# Side-chain changes in a minibinder for a Beggiatoa DUF4426 protein

The target was a DUF4426 domain-containing protein from Beggiatoa, or possibly one domain of it. Its binding site combined the face of a β-sheet, a neighbouring helical stretch and several loops. The binder was a 68-residue minibinder.

Target sequence: MRVLIYGFYALLLLTVSVKAEQAVFGDYVVHYAAIPTVAIPEEMAKKYQIMQGAHYGLLNVSVFQTAKEGADKAVFANISATMREANGKEQEILLRLVQETGISYVGVFPFREGASLTFTLMVDPNLQGTVQQITFSQSFFSD

Starting binder: MKRKRFKYGKSTVVADYDEEEGVTFYLETKDENGEPVYTFLEELPPEYGYTDRKIRALVALAPFFINN

A model of the two together, with the target as the first chain:
Amino acid sequence: MRVLIYGFYALLLLTVSVKAEQAVFGDYVVHYAAIPTVAIPEEMAKKYQIMQGAHYGLLNVSVFQTAKEGADKAVFANISATMREANGKEQEILLRLVQETGISYVGVFPFREGASLTFTLMVDPNLQGTVQQITFSQSFFSD
Amino acid sequence: MKRKRFKYGKSTVVADYDEEEGVTFYLETKDENGEPVYTFLEELPPEYGYTDRKIRALVALAPFFINN
């Protein structure tokens, strides 16, 4: 049985996971997230052709341009992604464009139950030739 | 019913959810008077209980629905 101290740490872990989803670079905001594919409703996964499996995750990266006036706009970007476990074995995550009503770059990656993965994203918003780096870590569970 | 919000620049995505009603996603913007305007994005059926943890994961997909 977990004590109150573990409950406090669990709350801290949850807040870190929620707050690791954005990076701001000038007028651009990069939204990124990694989730287990089993968390995706089956009909949504079918609609967007996302493979689902107990030990597969989805990386989703989207880029928006903010403006002083008017609405933010989804923009294209050159994006590459890698991941590694604590042992430092780096693997590429192949991203594909999903463009229906929005613009997203998605890739499926394998994970070992409970593994902590470190992701490195290289993002060139609006294809300007200026690459920005984002690094984040997250643990994954099938359930 | 619970609500979770995510910021995307000036825009906010709102997820309204509970165990019996499923999840509905809206884009929240403001009109010229500063009043909130909600535009429907997507709806998910109530097949399984939606916990805060699952909703936080599902909101990661909100950019699929945000129109350019």
């Amino acid at each position: 049985m977990r004590v109150l101290i573990y409950g406090f740490y669990a709350l801290l872990l949850l807040t870190v996971s929620v707050k690791a989803e954005q990076a701001v670079f000038g007028d651009y905001v990069v939204h990124y997230a990694a989730i287990p594919t089993v968390a995706i409703p089956e009909e949504m996964a079918k609609k967007y052709q996302i493979m689902q499996g107990a030990h597969y995750g989805l990386l989703n990266v989207s880029v928006f341009q903010t403006a002083k006036e008017g609405a933010d706009k989804a923009v294209f970007a050159n994006i590459s992604a890698t991941m590694r476990e604590a042992n430092g074995k780096e693997q590429e995550i192949l991203l594909r464009l999903v463009q229906e009503t929005g613009i997203s770059y998605v890739g499926v990656f394998p994970f070992r139950e409970g593994a902590s993965l470190t992701f490195t994203l290289m993002v060139d918003p609006n294809l300007q030739g200026t690459v920005q780096q984002i690094t984040f870590s997250q643990s994954f569970f099938s359930d | 019913m619970k609500r979770k919000r995510f910021k995307y620049g000036k825009s906010t995505v709102v997820a309204d959810y509970d165990e019996e009603e499923g999840v509905t996603f809206y884009l929240e913007t403001k009109d010229e008077n500063g009043e909130p305007v909600y535009t429907f994005l997507e709806e998910l059926p109530p097949e399984y209980g939606y916990t805060d943890r699952k909703i936080r994961a599902l909101v990661a997909l909100a950019p699929f629905f945000i129109n350019n």

All structures and outcomes described here were computed from models of the interface, and none was measured. Each variant was built on the running best and compared with it.

## The first strand and the helix

The first variant changed binder Lys4 to Phe, Phe6 to Gln and Tyr8 to Phe. Of these, only Tyr8 had steadily touched the target, at His31. Predicted binding improved, and this became the running best. Gln6 reached target Ala20, Phe8 lay against target His31 and Phe64, and Phe4 made no steady contact. The broader packing may have helped, although no change was tested alone.

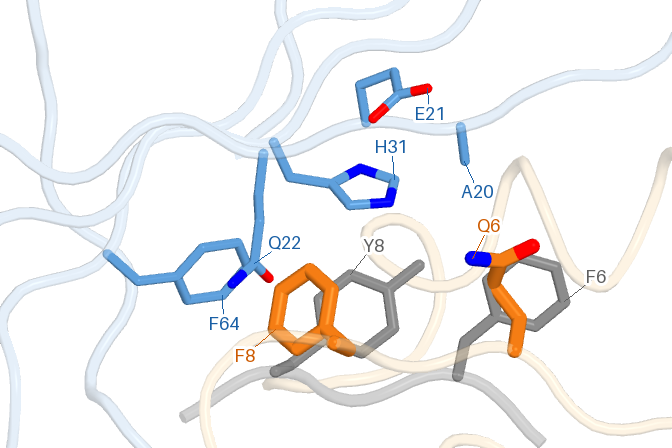
Binder Tyr8 to Phe and Phe6 to Gln near target Ala20, His31 and Phe64, with old side chains gray, new ones orange and target residues blue. Throughout, dashed lines are the polar contacts of just the one model drawn; the text follows the consensus of the predictions, so the two can differ.

Next came binder Gln6 to Leu, Arg56 to Ala and Asn67 to Ser. Gln6 had touched target Ala20, while Arg56 and Asn67 grazed target Val18 and Thr101 respectively. The set was a non-event for predicted binding and was not kept. Leu6 spread across target Val18 to Ala20, Ala56 met Val18 and Ser67 met Thr101. The loss of binder Phe64's backbone hydrogen bond to target Thr101 may have offset these gains.

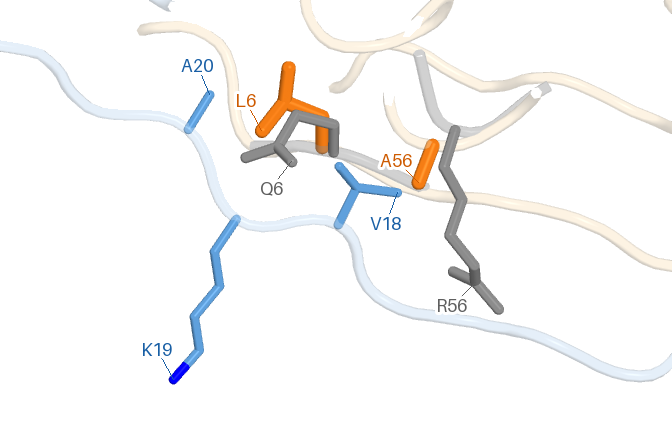
Binder Gln6 to Leu and Arg56 to Ala beside target Val18, Lys19 and Ala20.

Binder Phe8, resting on target His31 and Phe64, was then changed to Trp. The model showed a regression from the running best, so Phe stayed. Trp kept both partners, but binder Leu61 lost target Met44 and binder Pro63 lost target Phe64. The larger ring may have disturbed the seating of the helix.

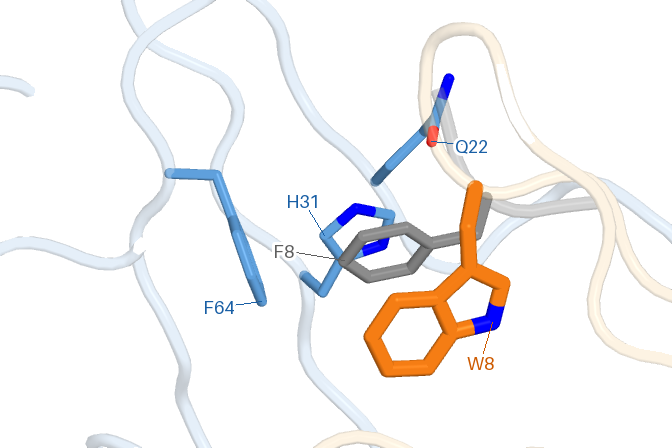
Binder Phe8 to Trp near target Gln22, His31 and Phe64.

## The end of the helix and its surroundings

Binder Phe64, which packed against target Met44, Tyr48, Ser104 and Val106, was changed to Ile. The predicted interaction was weaker than that of the running best, and the variant was dropped. Ile kept target Tyr48, reached Asn60 and formed different backbone hydrogen bonds, but no longer touched Met44 or Val106. It probably filled this largely hydrophobic patch less completely.

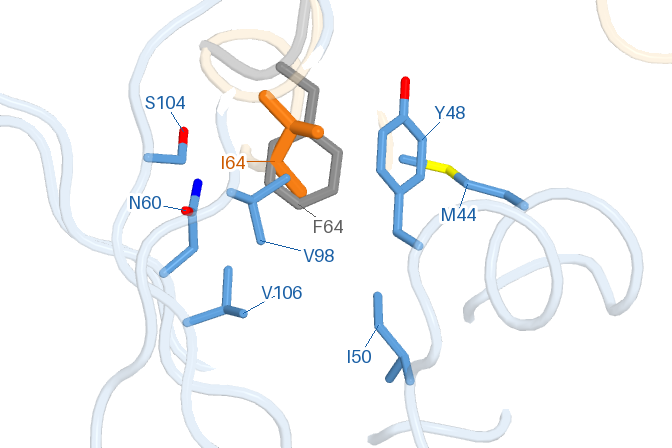
Binder Phe64 to Ile among target Met44, Tyr48, Asn60 and Val106.

The following variant combined binder Phe64 to Ile with Arg5 to Glu and Ile66 to Phe. Arg5 had no steady target contact, and Ile66 only brushed target Phe64. The combination was a predicted winner and became the running best. Ile64 now touched target Val106 as well as Tyr48 and Asn60, while binder Phe66 and Leu44 reached target Met44. Glu5 stayed clear of the target. Since Ile64 alone had fared worse, its context mattered, perhaps because Phe66 restored cover over the methionine.

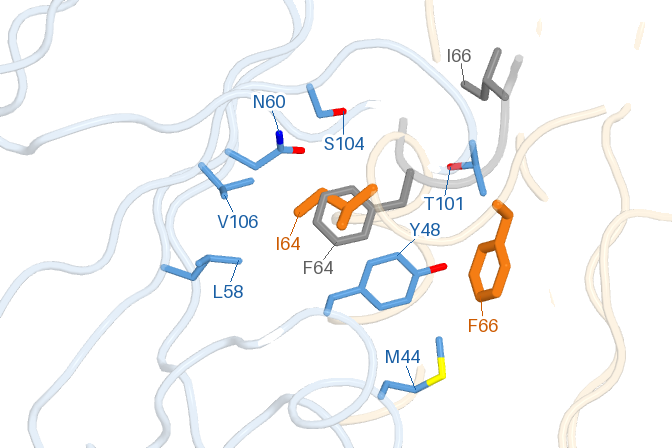
Binder Phe64 to Ile and Ile66 to Phe near target Met44, Tyr48, Asn60 and Val106.

Binder Gly9 to Ala, Leu44 to Phe and Phe65 to Leu were tested together. Gly9's backbone had hydrogen-bonded to target Gln22, Leu44 touched target Met44, and Phe65 nestled among target Ile40, Met44, Tyr48 and Ile50. Predicted binding was severely impaired, and the changes were discarded. The complex could not be modelled reliably. An underfilled pocket at position 65 or a strained loop at position 9 could have been responsible.

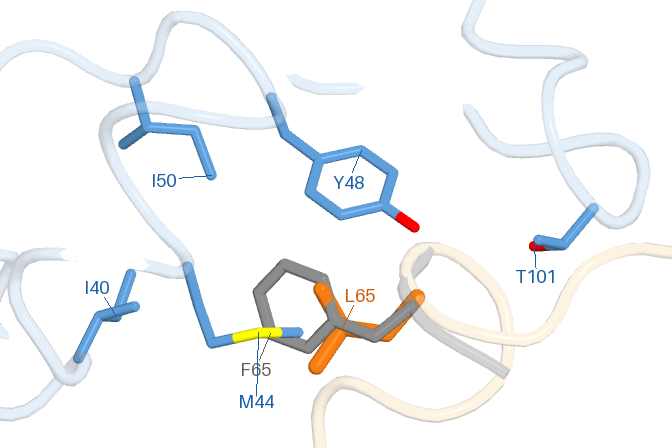
Binder Phe65 to Leu, laid onto the earlier design's pose, near target Ile40, Met44, Tyr48 and Ile50.

## Along the helix face

Binder Arg53 was changed to Glu. It had touched target Val18, Ala39 and Asp143 and hydrogen-bonded to the backbone of target Phe141, Ser142 and Asp143. This was a large loss for predicted binding, so Arg was retained. Glu merely skimmed target Thr15 to Ser17. A carboxylate cannot donate hydrogen bonds as arginine does, and it was probably repelled by the target's acidic C-terminus.

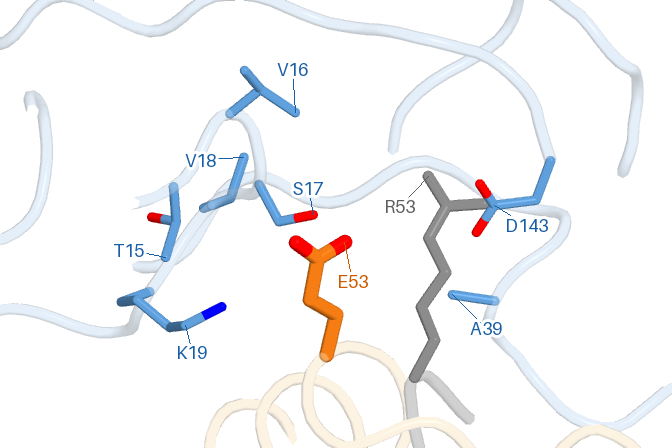
Binder Arg53 to Glu with target Thr15 to Lys19, Ala39 and Asp143.

Another variant changed binder Leu58 to Met, Leu61 to Lys and Pro63 to Met. On the target, Leu58 had covered Pro41 and Met44, Leu61 touched Ile35, Ile40, Leu58 and Asn60, and Pro63 met Ser62 and Phe64. The computed result was a steep regression, and the running best stood. No dependable binding arrangement emerged. Burying lysine's charge among hydrophobic residues was a plausible cause, though not an isolated one.

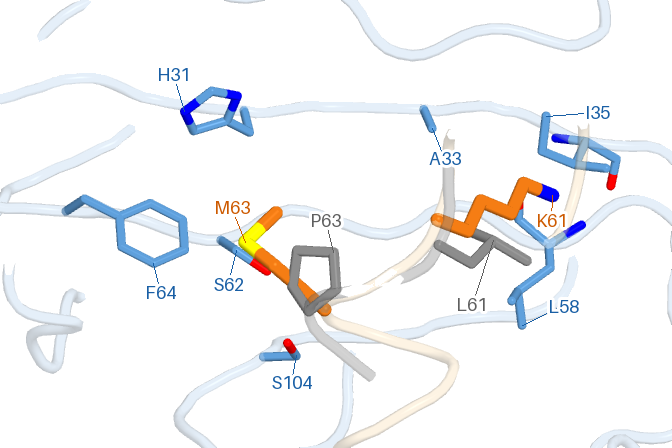
Binder Pro63 to Met and Leu61 to Lys, laid onto the earlier design's pose, near target Ile35, Leu58, Ser62 and Phe64.

Binder Gln6 to Tyr, Ile64 to Leu and Asn67 to Ser followed. Gln6 had hydrogen-bonded to the backbone of target Ala20, Ile64 touched target Tyr48, Asn60 and Val106, and Asn67 lay on target Thr101. The modelled interaction was weaker than that of the running best, which was kept. Tyr6 hydrogen-bonded to target His31, Leu64 reached Val98 and Ser104, and Ser67 bonded to Thr101 and Gly102. However, the binder shifted and its Arg53 lost the bond to target Phe141, suggesting that new contacts came at the expense of established ones.

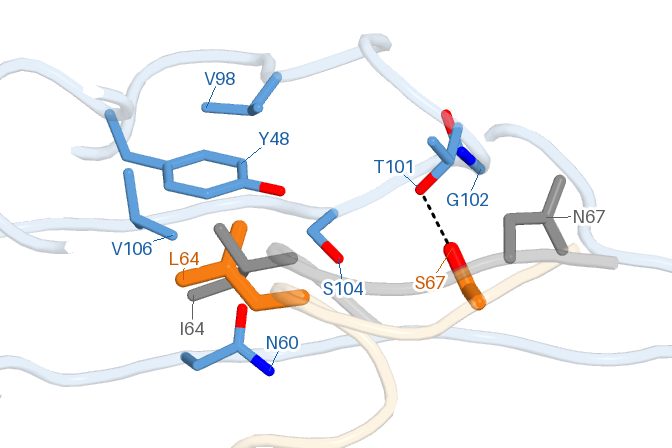
Binder Ile64 to Leu and Asn67 to Ser near target Tyr48, Val98, Thr101 and Gly102.

The next changes were binder Gln6 to Phe, Arg53 to Gln and Ile64 to Gln, at the residues facing target Ala20, the C-terminus and Tyr48 respectively. The set was a heavy loser in the prediction and was abandoned. The binder's placement became uncertain. Removing arginine's reach and charge while making position 64 polar may have weakened both ends of the helix.

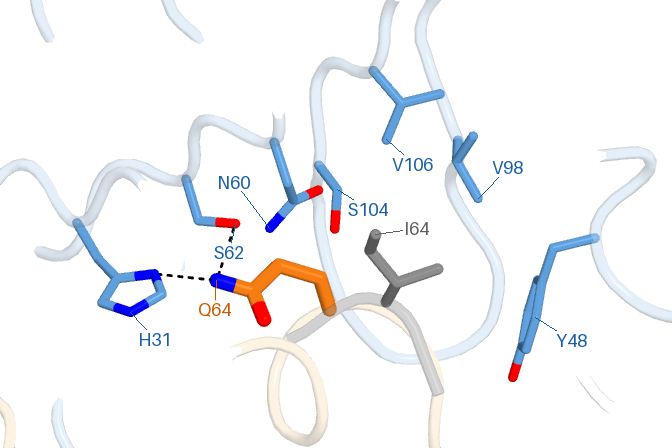
Binder Ile64 to Gln near target Tyr48, Asn60 and Val106.

Binder Arg56 to Lys, Leu61 to Met and Phe65 to Leu were then combined. Arg56 had touched target Val18, and the other two filled the hydrophobic surface around target Ile40. Predicted binding was greatly impaired, and none was kept. Again no trustworthy complex was obtained. Both variants carrying Leu65 had ended this way, hinting that the ring mattered without proving it.

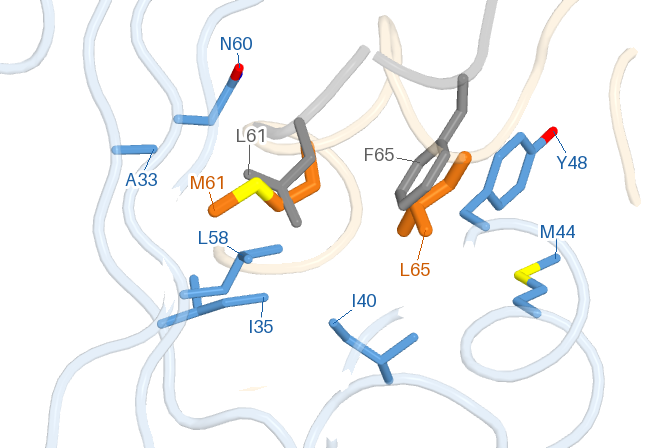
Binder Leu61 to Met and Phe65 to Leu near target Ile35, Ile40, Met44 and Tyr48.

A further variant changed binder Phe8 to Gln, Lys54 to Tyr and Asn67 to Thr. On the target, Phe8 had touched His31, Lys54 lay over Ala39 and Pro41, and Asn67 met Thr101. It was a major loss for computed binding and was set aside. No convincing docked structure remained, so lost aromatic packing at position 8 and crowding at position 54 were only conjectures.

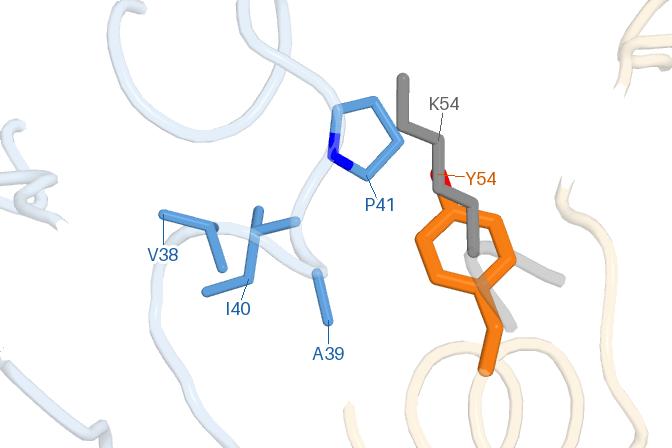
Binder Lys54 to Tyr beside target Val38, Ala39, Ile40 and Pro41.

## The tail and the flanks of the site

Binder Asn68, the terminal residue, had no steady target contact and was changed to Ala. The prediction was an improvement on the running best, which this variant replaced. Ala68 only grazed target Phe64, and binder Phe8 gained contact with target Ala20. These small differences did not clearly explain the gain.

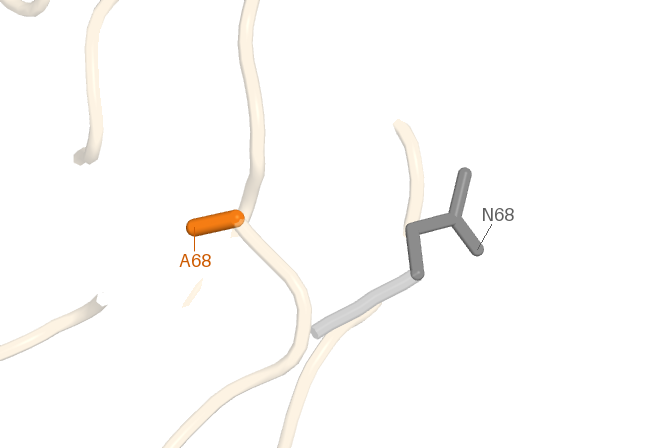
Binder Asn68 to Ala, with the old binder laid onto the new pose and no target residue close enough to be drawn.

Binder Ala57, set against target Ile35 and Ala39, was changed to Tyr. The predicted interaction was far weaker than that of the running best, so Ala remained. Tyr added contact with target Pro36, but binder Gln6 lost its hydrogen bond to target Ala20, and binder Phe8 and Tyr48 lost packing. The ring probably acted as a wedge in a closely fitted spot.

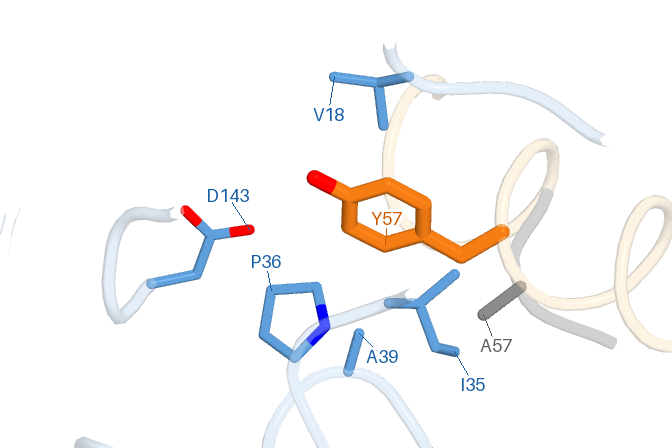
Binder Ala57 to Tyr near target Ile35, Pro36 and Ala39.

Binder Leu44 to Tyr, Tyr48 to Trp and Arg53 to Leu were tried together. Leu44 and Tyr48 had touched target Met44, Tyr48 also met target Glu43, and Arg53 held the target's C-terminus. The variant was predicted to be a loser by a wide margin and was not adopted. Both new rings touched target Met44, and Trp48 hydrogen-bonded to Glu43. Leu53 packed against target Val18 and Ala39 but made none of arginine's hydrogen bonds, the likeliest cost given the Glu53 result.

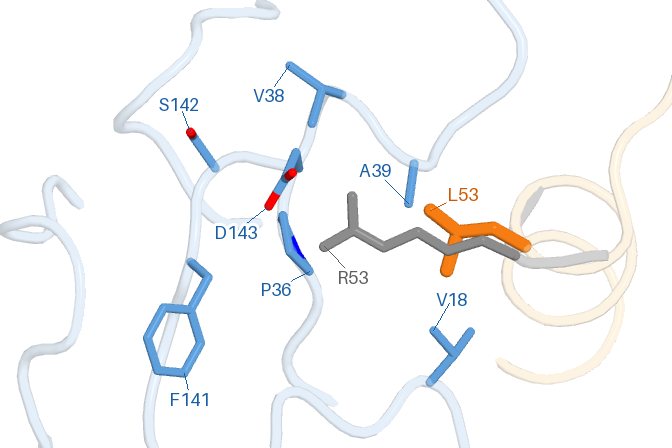
Binder Arg53 to Leu near target Val18, Ala39 and Phe141 to Asp143.

Binder Phe8 to Tyr, Tyr48 to His and Phe66 to Ile were also combined. On the target, Phe8 had touched Ala20 and His31, Tyr48 covered Glu43 and Met44, and Phe66 brushed Met44 and Thr101. Predicted binding was sharply impaired, and the running best was unchanged. Tyr8 kept only target His31, His48 had no steady partner, and Ile66 moved to target Phe64 and Gly102. Binder Gln6 and Gly9 also lost their hydrogen bonds. Uncovering target Met44 and loosening the first strand may both have contributed.

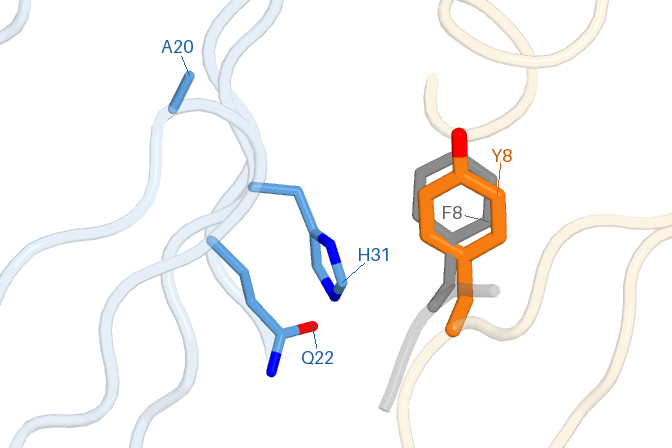
Binder Phe8 to Tyr near target Ala20, Gln22 and His31.

## What the target asks of a binder

The best design overall carried Lys4 to Phe, Arg5 to Glu, Phe6 to Gln, Tyr8 to Phe, Phe64 to Ile, Ile66 to Phe and Asn68 to Ala. It was predicted to bind far better than the start, with a confidently modelled interface.

Final binder: MKRFEQKFGKSTVVADYDEEEGVTFYLETKDENGEPVYTFLEELPPEYGYTDRKIRALVALAPIFFNA

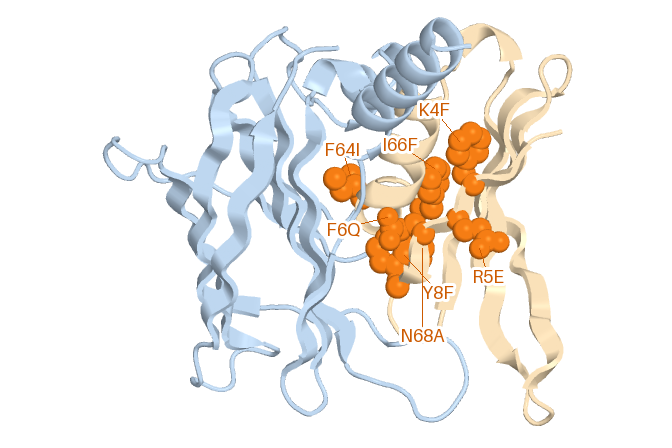
The final complex, with the target pale blue, the binder pale orange and side chains that differ from the start shown as orange spheres.

The predictions favored a closely fitted hydrophobic helix with a polar anchor. Single changes gave the firmest guidance on the binder: Arg53 to donate hydrogen bonds to the target's C-terminus, a small Ala57 against target Ile35 and Ala39, Phe rather than Trp at position 8 against target His31, and Ala rather than Asn at position 68.

Grouped changes supported, less certainly, keeping binder Leu58, Leu61 and Phe65 on the hydrophobic surface spanning target Ile35 to Ile50, with binder Leu44 and Tyr48 over target Met44. Binder position 64 suited a hydrophobic side chain, with Ile favored only alongside Glu5 and Phe66. The models argued against an acid at position 53, bulk at position 57 and, tentatively, polar residues at positions 61 and 64 or a smaller side chain at 65. Added contacts did not pay when established ones were lost.